# Nanobody edits against an ATP-dependent DNA helicase

The target is an ATP-dependent DNA helicase from *Pinctada imbricata*, possibly a single domain of it.

Target sequence: MDDRQMKAQDLALRGHNIVITGQGGTGRTFLIKQLCKDLSKKGTSYAVTSTAGLGATLFGRATTIHKFIGFEDGRHQNNQLLYLIQTDERFLTAKSNILNTDVLIIDEVSMLSSKVLKQIEYVCRGVRKKEKYFGGMQVVLS

Starting nanobody, numbered sequentially along the chain: DVQLVESGGGLVQPGGSLRLSCAASESYKITNFTAWYRQGPGEQRELVAVINKDGPPMYADSVKGRFTISRDNAKNMVYLLMSNLRPEDTAVYYCNRGVGRPWGQGTQVTVSS

In silico complex, binder last:
Amino acid sequence: MDDRQMKAQDLALRGHNIVITGQGGTGRTFLIKQLCKDLSKKGTSYAVTSTAGLGATLFGRATTIHKFIGFEDGRHQNNQLLYLIQTDERFLTAKSNILNTDVLIIDEVSMLSSKVLKQIEYVCRGVRKKEKYFGGMQVVLS
Amino acid sequence: DVQLVESGGGLVQPGGSLRLSCAASESYKITNFTAWYRQGPGEQRELVAVINKDGPPMYADSVKGRFTISRDNAKNMVYLLMSNLRPEDTAVYYCNRGVGRPWGQGTQVTVSS
């Protein structure tokens, strides 16, 4: 790892929200895998997500960020999606994901629209009932 | 990577009970948050029960009143007590504490007369 990658990992392990940038795709993948290993040792729950479904397989059984919150096809407005996540059995997994994930890792975030990212932040804040960015969930963007 | 290890499965008659166990290595804290999933033949893996970090446990509607998730912090163990088992509960059961993490081998539960 180069000096920037070591600094990014240190900041992530200390609980900071970070954006991992750089040209080395295999370097970013290695960093995420190492971070996940260290988070596991600390007993920190984490979720590895990607914007594209097929890319998620690089980290084992990772899922898309859309499936993480129960986004479906984008048909729900913010308040409606939040209500469904809080009350509907079909969204029980999404509710658990939001309540119980300490660190959300979003790979390939450049492919994610700002509107969708804002919706994710909105439902995280609402489900966790905390007025912090993402309801206090730590976010690592790659 | 550290994986959770499931145990306690077996063959049981309808109406019977089993207690599944979820263990981790010494450096892994599983009692903070743990979820049980199951996967029947040809089906997708589904969430069954959750010990949340905060607040009461959550259960899928299909198991409410029959399954109880619990933890023993001293032993770093999470359990799933399954009562009044039905043939539809036949599946491989997995415990997990994060999305995108590798699954363990699971433990087979078979409910058959």

All structures and effects described here come from computational prediction, not measurement.

## CDR3 and its partners in CDR1 and CDR2

Round 1 changes S to P at position 27 and G to A at position 100, and the variant ranks worse than the starting design, which remains the baseline. Position 27, in CDR1, has no consistent target contact with either residue. In CDR3, G100 grazes target V48, F59, R61 and A62, whereas alanine grazes only R61, and binder V99 loses its packing on target T63. The added methyl may unsettle the loop, though the proline could also contribute.

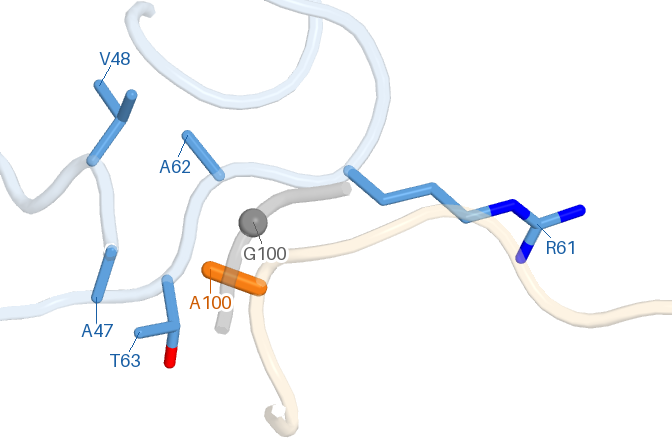
G to A at position 100 near target V48, R61 and A62, with the old side chain gray, the new one orange and the target blue. Throughout, dashed lines are the polar contacts of just the one model drawn; some don't hold up in repeat predictions, and the text doesn't count them.

Round 2 combines S to A at position 27 with V to W at position 99. The result is expected to be a much weaker binder. Position 27 stays clear of the target. Like valine, tryptophan packs against target A47, T63, F68 and N97, but the backbone hydrogen bond to target V48 disappears, as does the packing of framework W103 on target R61. The large ring plausibly pushes CDR3 away from the target's strand.

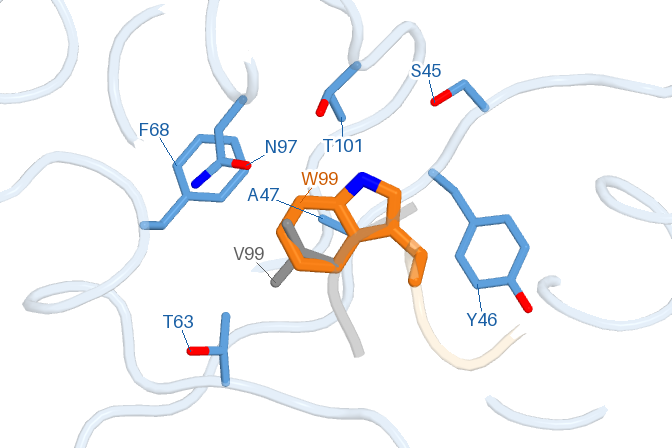
V to W at position 99, with target A47, T63, F68 and N97.

In round 3, K to Q at position 53 and R to K at position 101 together rank far worse. In the baseline, K53 of CDR2 forms a salt bridge with target D102 and a backbone hydrogen bond to target N100, while R101 lies against target Y46. The variant has no reliable binding pose. Neutral glutamine cannot form the salt bridge, a possible cause that the paired edits leave unconfirmed.

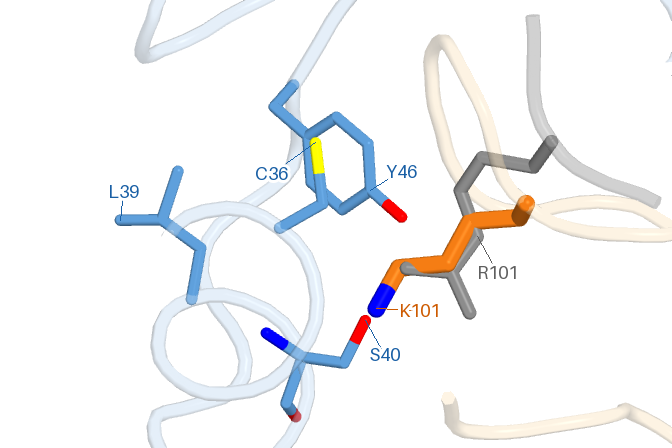
R to K at position 101, overlaid on the earlier design's pose, with target L39, S40 and Y46.

Round 4 changes only G to K at position 100, which is predicted to be very harmful. Glycine sits close to target V48 and A62, and with lysine the complex cannot be modelled with confidence. There is probably too little room here for a long, charged side chain.

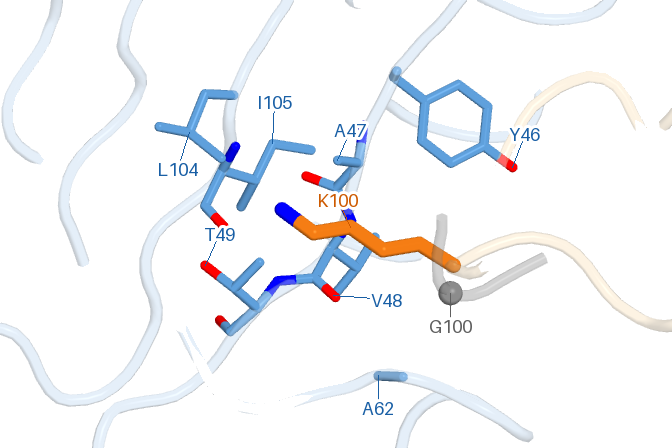
G to K at position 100, overlaid on the earlier design's pose, with target A47, V48, T49 and A62.

## CDR1 and CDR2 along the target's helices

Round 5 tests F to E at position 33, and the variant is predicted to bind far more weakly. The CDR1 phenylalanine rests against target N100, whereas the glutamate variant finds no dependable pose. A carboxylate likely makes a poor substitute for the ring's broad packing surface.

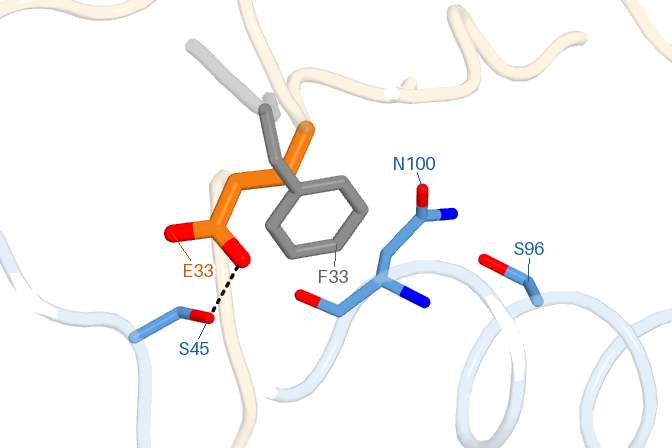
F to E at position 33, with target S45, S96 and N100.

Round 6 pairs P to R at position 57 with M to L at position 58, and it underperforms badly in silico. P57 has no lasting target contact, but M58 lies across target L92, K95 and S96 on a helix. No trustworthy pose emerges. Branched leucine may fit less well than flexible methionine, or CDR2 may need the proline to hold its shape.

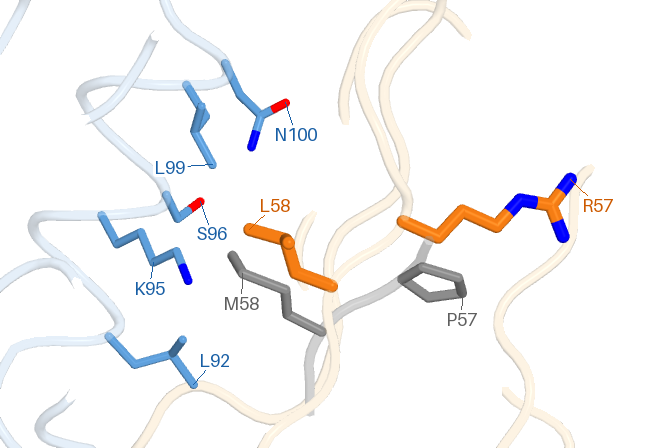
P to R at position 57 and M to L at position 58, with target L92, K95, S96 and L99.

Round 7 changes K to S at position 29, which ranks better and becomes the baseline. The CDR1 lysine has no stable target contact. Serine brushes target G43, and binder D1 gains a hydrogen bond to target Y46. These small changes explain little, but removing a positive charge near the target's lysine-rich helix end may ease the approach.

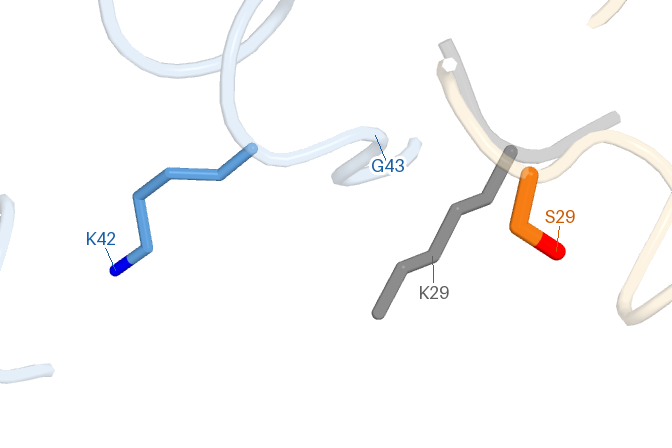
K to S at position 29, with target K42 and G43.

## CDR3 and the residues around target N100

Round 8 makes two edits, F to L at position 33 and G to I at position 98, and is expected to give a far weaker binder. In the baseline, F33 packs against target S45 and N100, and G98 of CDR3 just reaches target Y46. The variant cannot be placed reliably. Leucine may cover less surface than the ring, and isoleucine may restrict a backbone that relies on glycine.

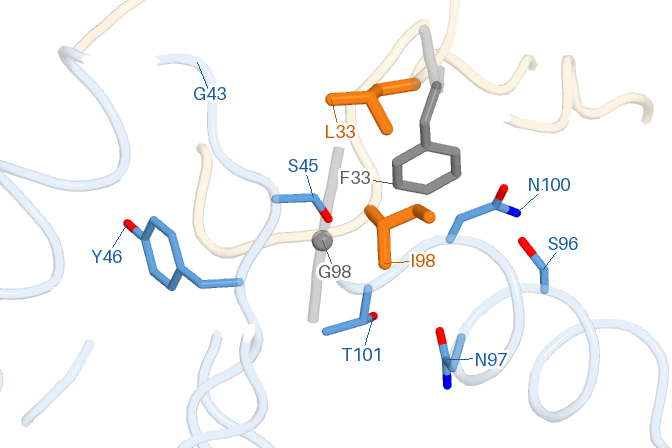
F to L at position 33 and G to I at position 98, with target S45, Y46 and N100.

In round 9, K to R at position 53 with G to L at position 100 underperforms the baseline in silico. Arginine keeps the salt bridge to target D102, though not the packing there, and adds a hydrogen bond to the backbone of target N100. Leucine packs on target A62. Elsewhere, binder Y28 shifts from target S40 to G43, binder V2 leaves S40, and binder D1 loses its bond to target Y46. Bulk at position 100 may displace the binder, consistent with rounds 1 and 4, but neither edit is isolated.

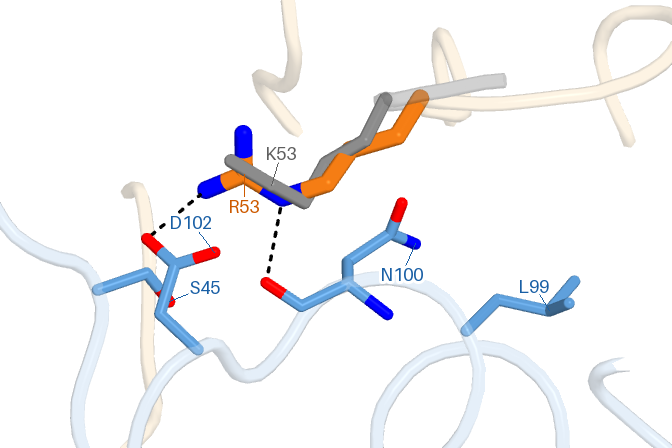
K to R at position 53, with target N100 and D102.

Round 10 changes N to S at position 52, an edit predicted to be strongly harmful. The CDR2 asparagine hydrogen bonds to target N100, and the serine variant yields no credible pose. The shorter side chain probably cannot reach that partner.

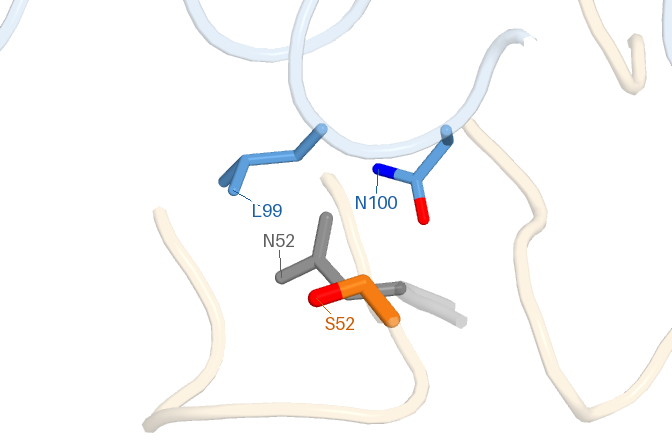
N to S at position 52, with target L99 and N100.

Round 11 combines M to E at position 58 with G to L at position 98, and it ranks far worse. The pose is too uncertain to assign contacts. Glutamate would put a charge where methionine covers target L92, despite the nearby target K95, and leucine would add bulk beside target Y46. Either could be responsible.

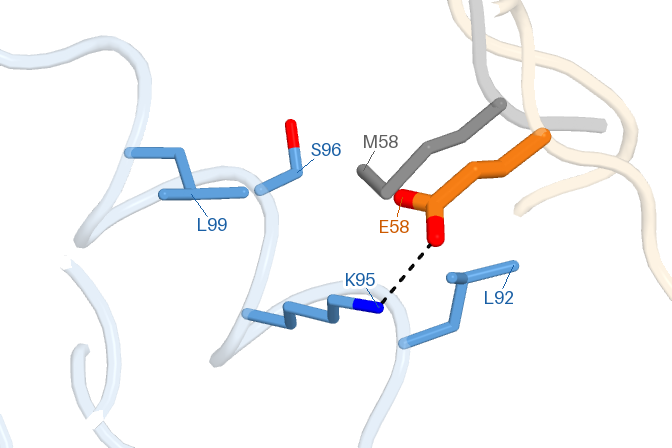
M to E at position 58, with target L92, K95, S96 and L99.

With F to N at position 33 and V to I at position 99, round 12 is predicted to bind much more weakly. The baseline has F33 against target S45 and N100, and V99 against target A47 and F68, but the variant has no well-defined pose. Loss of the ring fits rounds 5 and 8, so the result says little about isoleucine itself.

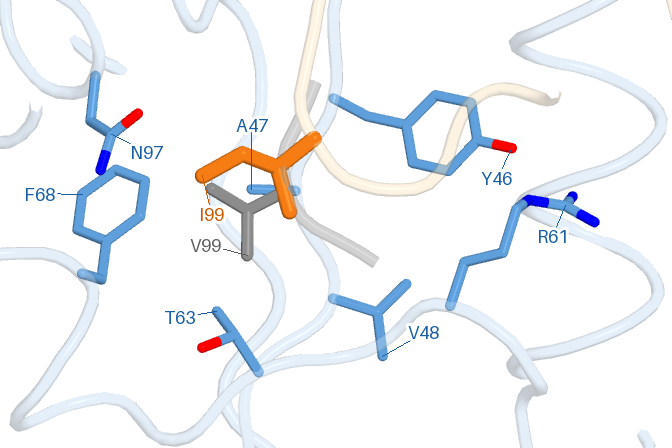
V to I at position 99, with target A47, V48, T63 and F68.

## Around target Y46 and the rim of the interface

Round 13 changes I to F at position 51 and R to N at position 101. The pair outperforms the baseline in silico, and both edits are carried forward. I51 of CDR2 grazes target N100, while phenylalanine makes no regular contact. Asparagine keeps arginine's packing on target Y46 and adds hydrogen bonds to both its backbone and its side chain. Binder N32 gains a bond to the backbone of target G43, while binder D1 loses its bond to Y46. The short amide appears well matched to this strand, although an indirect contribution from F51 remains possible.

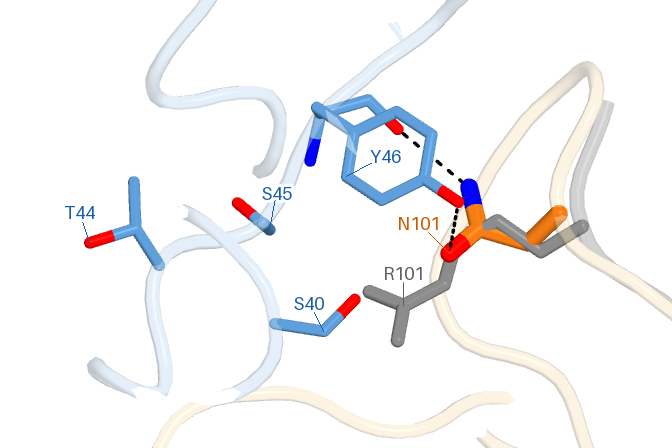
R to N at position 101, with target S40, T44, S45 and Y46.

In round 14, Y to F at position 28 and P to L at position 102 are jointly predicted to be very harmful. Tyrosine packs against target S40 and K41, whereas phenylalanine only skims S40. Leucine packs on target R61 in place of proline's light touch on target Y46. Binder F51, V99 and N101 gain contacts, but V99 loses its backbone bond to target V48, and binder V2 and K53 lose packing. The new contacts apparently do not make up for the lost ones.

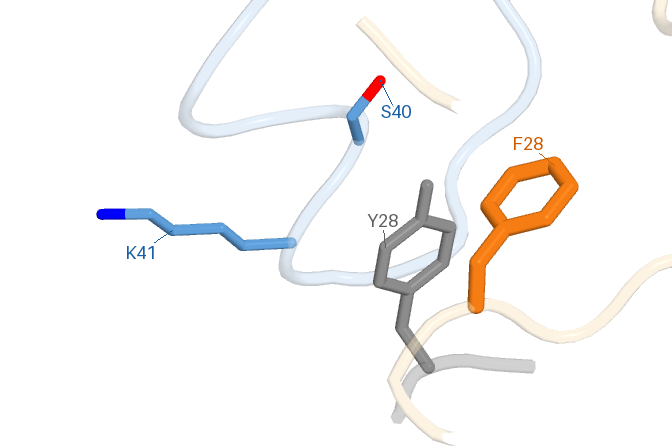
Y to F at position 28, with target S40 and K41.

Round 15 tests Y to D at position 59, which ranks far worse. This CDR2 tyrosine only brushes target E89 and L92, so its contacts do not explain why the variant lacks a convincing pose. The ring may support the nanobody's own structure, or aspartate may be repelled by E89.

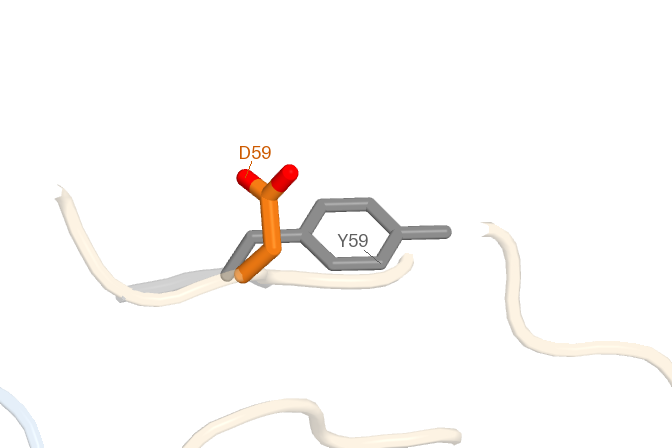
Y to D at position 59, overlaid on the earlier design's pose, with no target residue close enough to be drawn.

## The patch beside target F68

Round 16 changes V to E at position 99, and the variant is expected to be a much weaker binder. Valine packs against target A62, T63 and F68, whereas glutamate lies against target T63 and T93. The backbone bond to target V48 passes from position 99 to binder G100, and binder Y28 and K53 lose some packing. The charge likely suits this largely nonpolar patch poorly and shifts the loop.

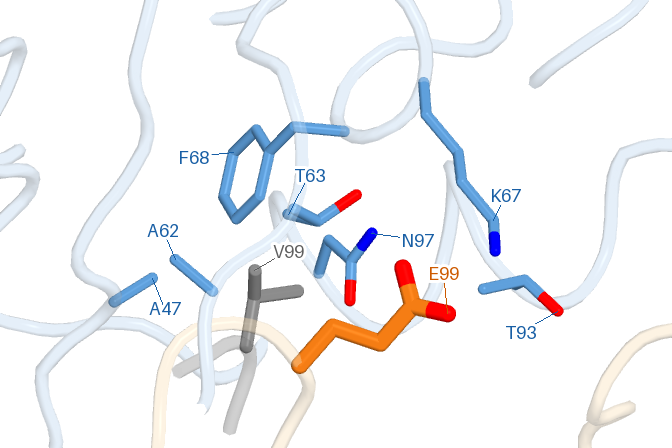
V to E at position 99, with target A62, T63, F68 and T93.

## What the target wants from a binder

The best design comes from round 13 and carries K to S at position 29, I to F at position 51 and R to N at position 101. It ranks far better than the start, and its predicted interface is moderately confident.

Final sequence: DVQLVESGGGLVQPGGSLRLSCAASESYSITNFTAWYRQGPGEQRELVAVFNKDGPPMYADSVKGRFTISRDNAKNMVYLLMSNLRPEDTAVYYCNRGVGNPWGQGTQVTVSS

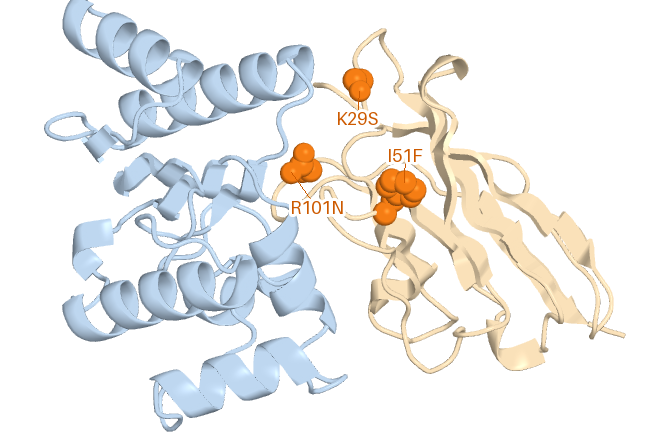
The whole final complex, with the target pale blue, the binder pale orange and the side chains that differ from the start as orange spheres.

The predictions favor a CDR3 that lies close against the target's strand. It has compact, nonpolar V99 packed on target F68 and backbone-bonded to target V48, glycine at position 100, and N101 hydrogen bonded to target Y46. Around target N100, they favor an aromatic ring at binder position 33 and an amide at position 52. In CDR1, small, neutral serine is preferred to lysine at position 29, and Y59 in CDR2 is worth keeping despite its slight contact.

Paired edits give more tentative support to a positive charge at position 53 facing target D102, methionine at position 58 over target L92, tyrosine at position 28, glycine at position 98 and proline at position 102. The predictions argue against acidic residues at positions 33, 58, 59 and 99, and against added bulk at positions 98 to 100. Variants that lose the backbone bond between binder position 99 and target V48 consistently rank far worse, even when they gain contacts elsewhere.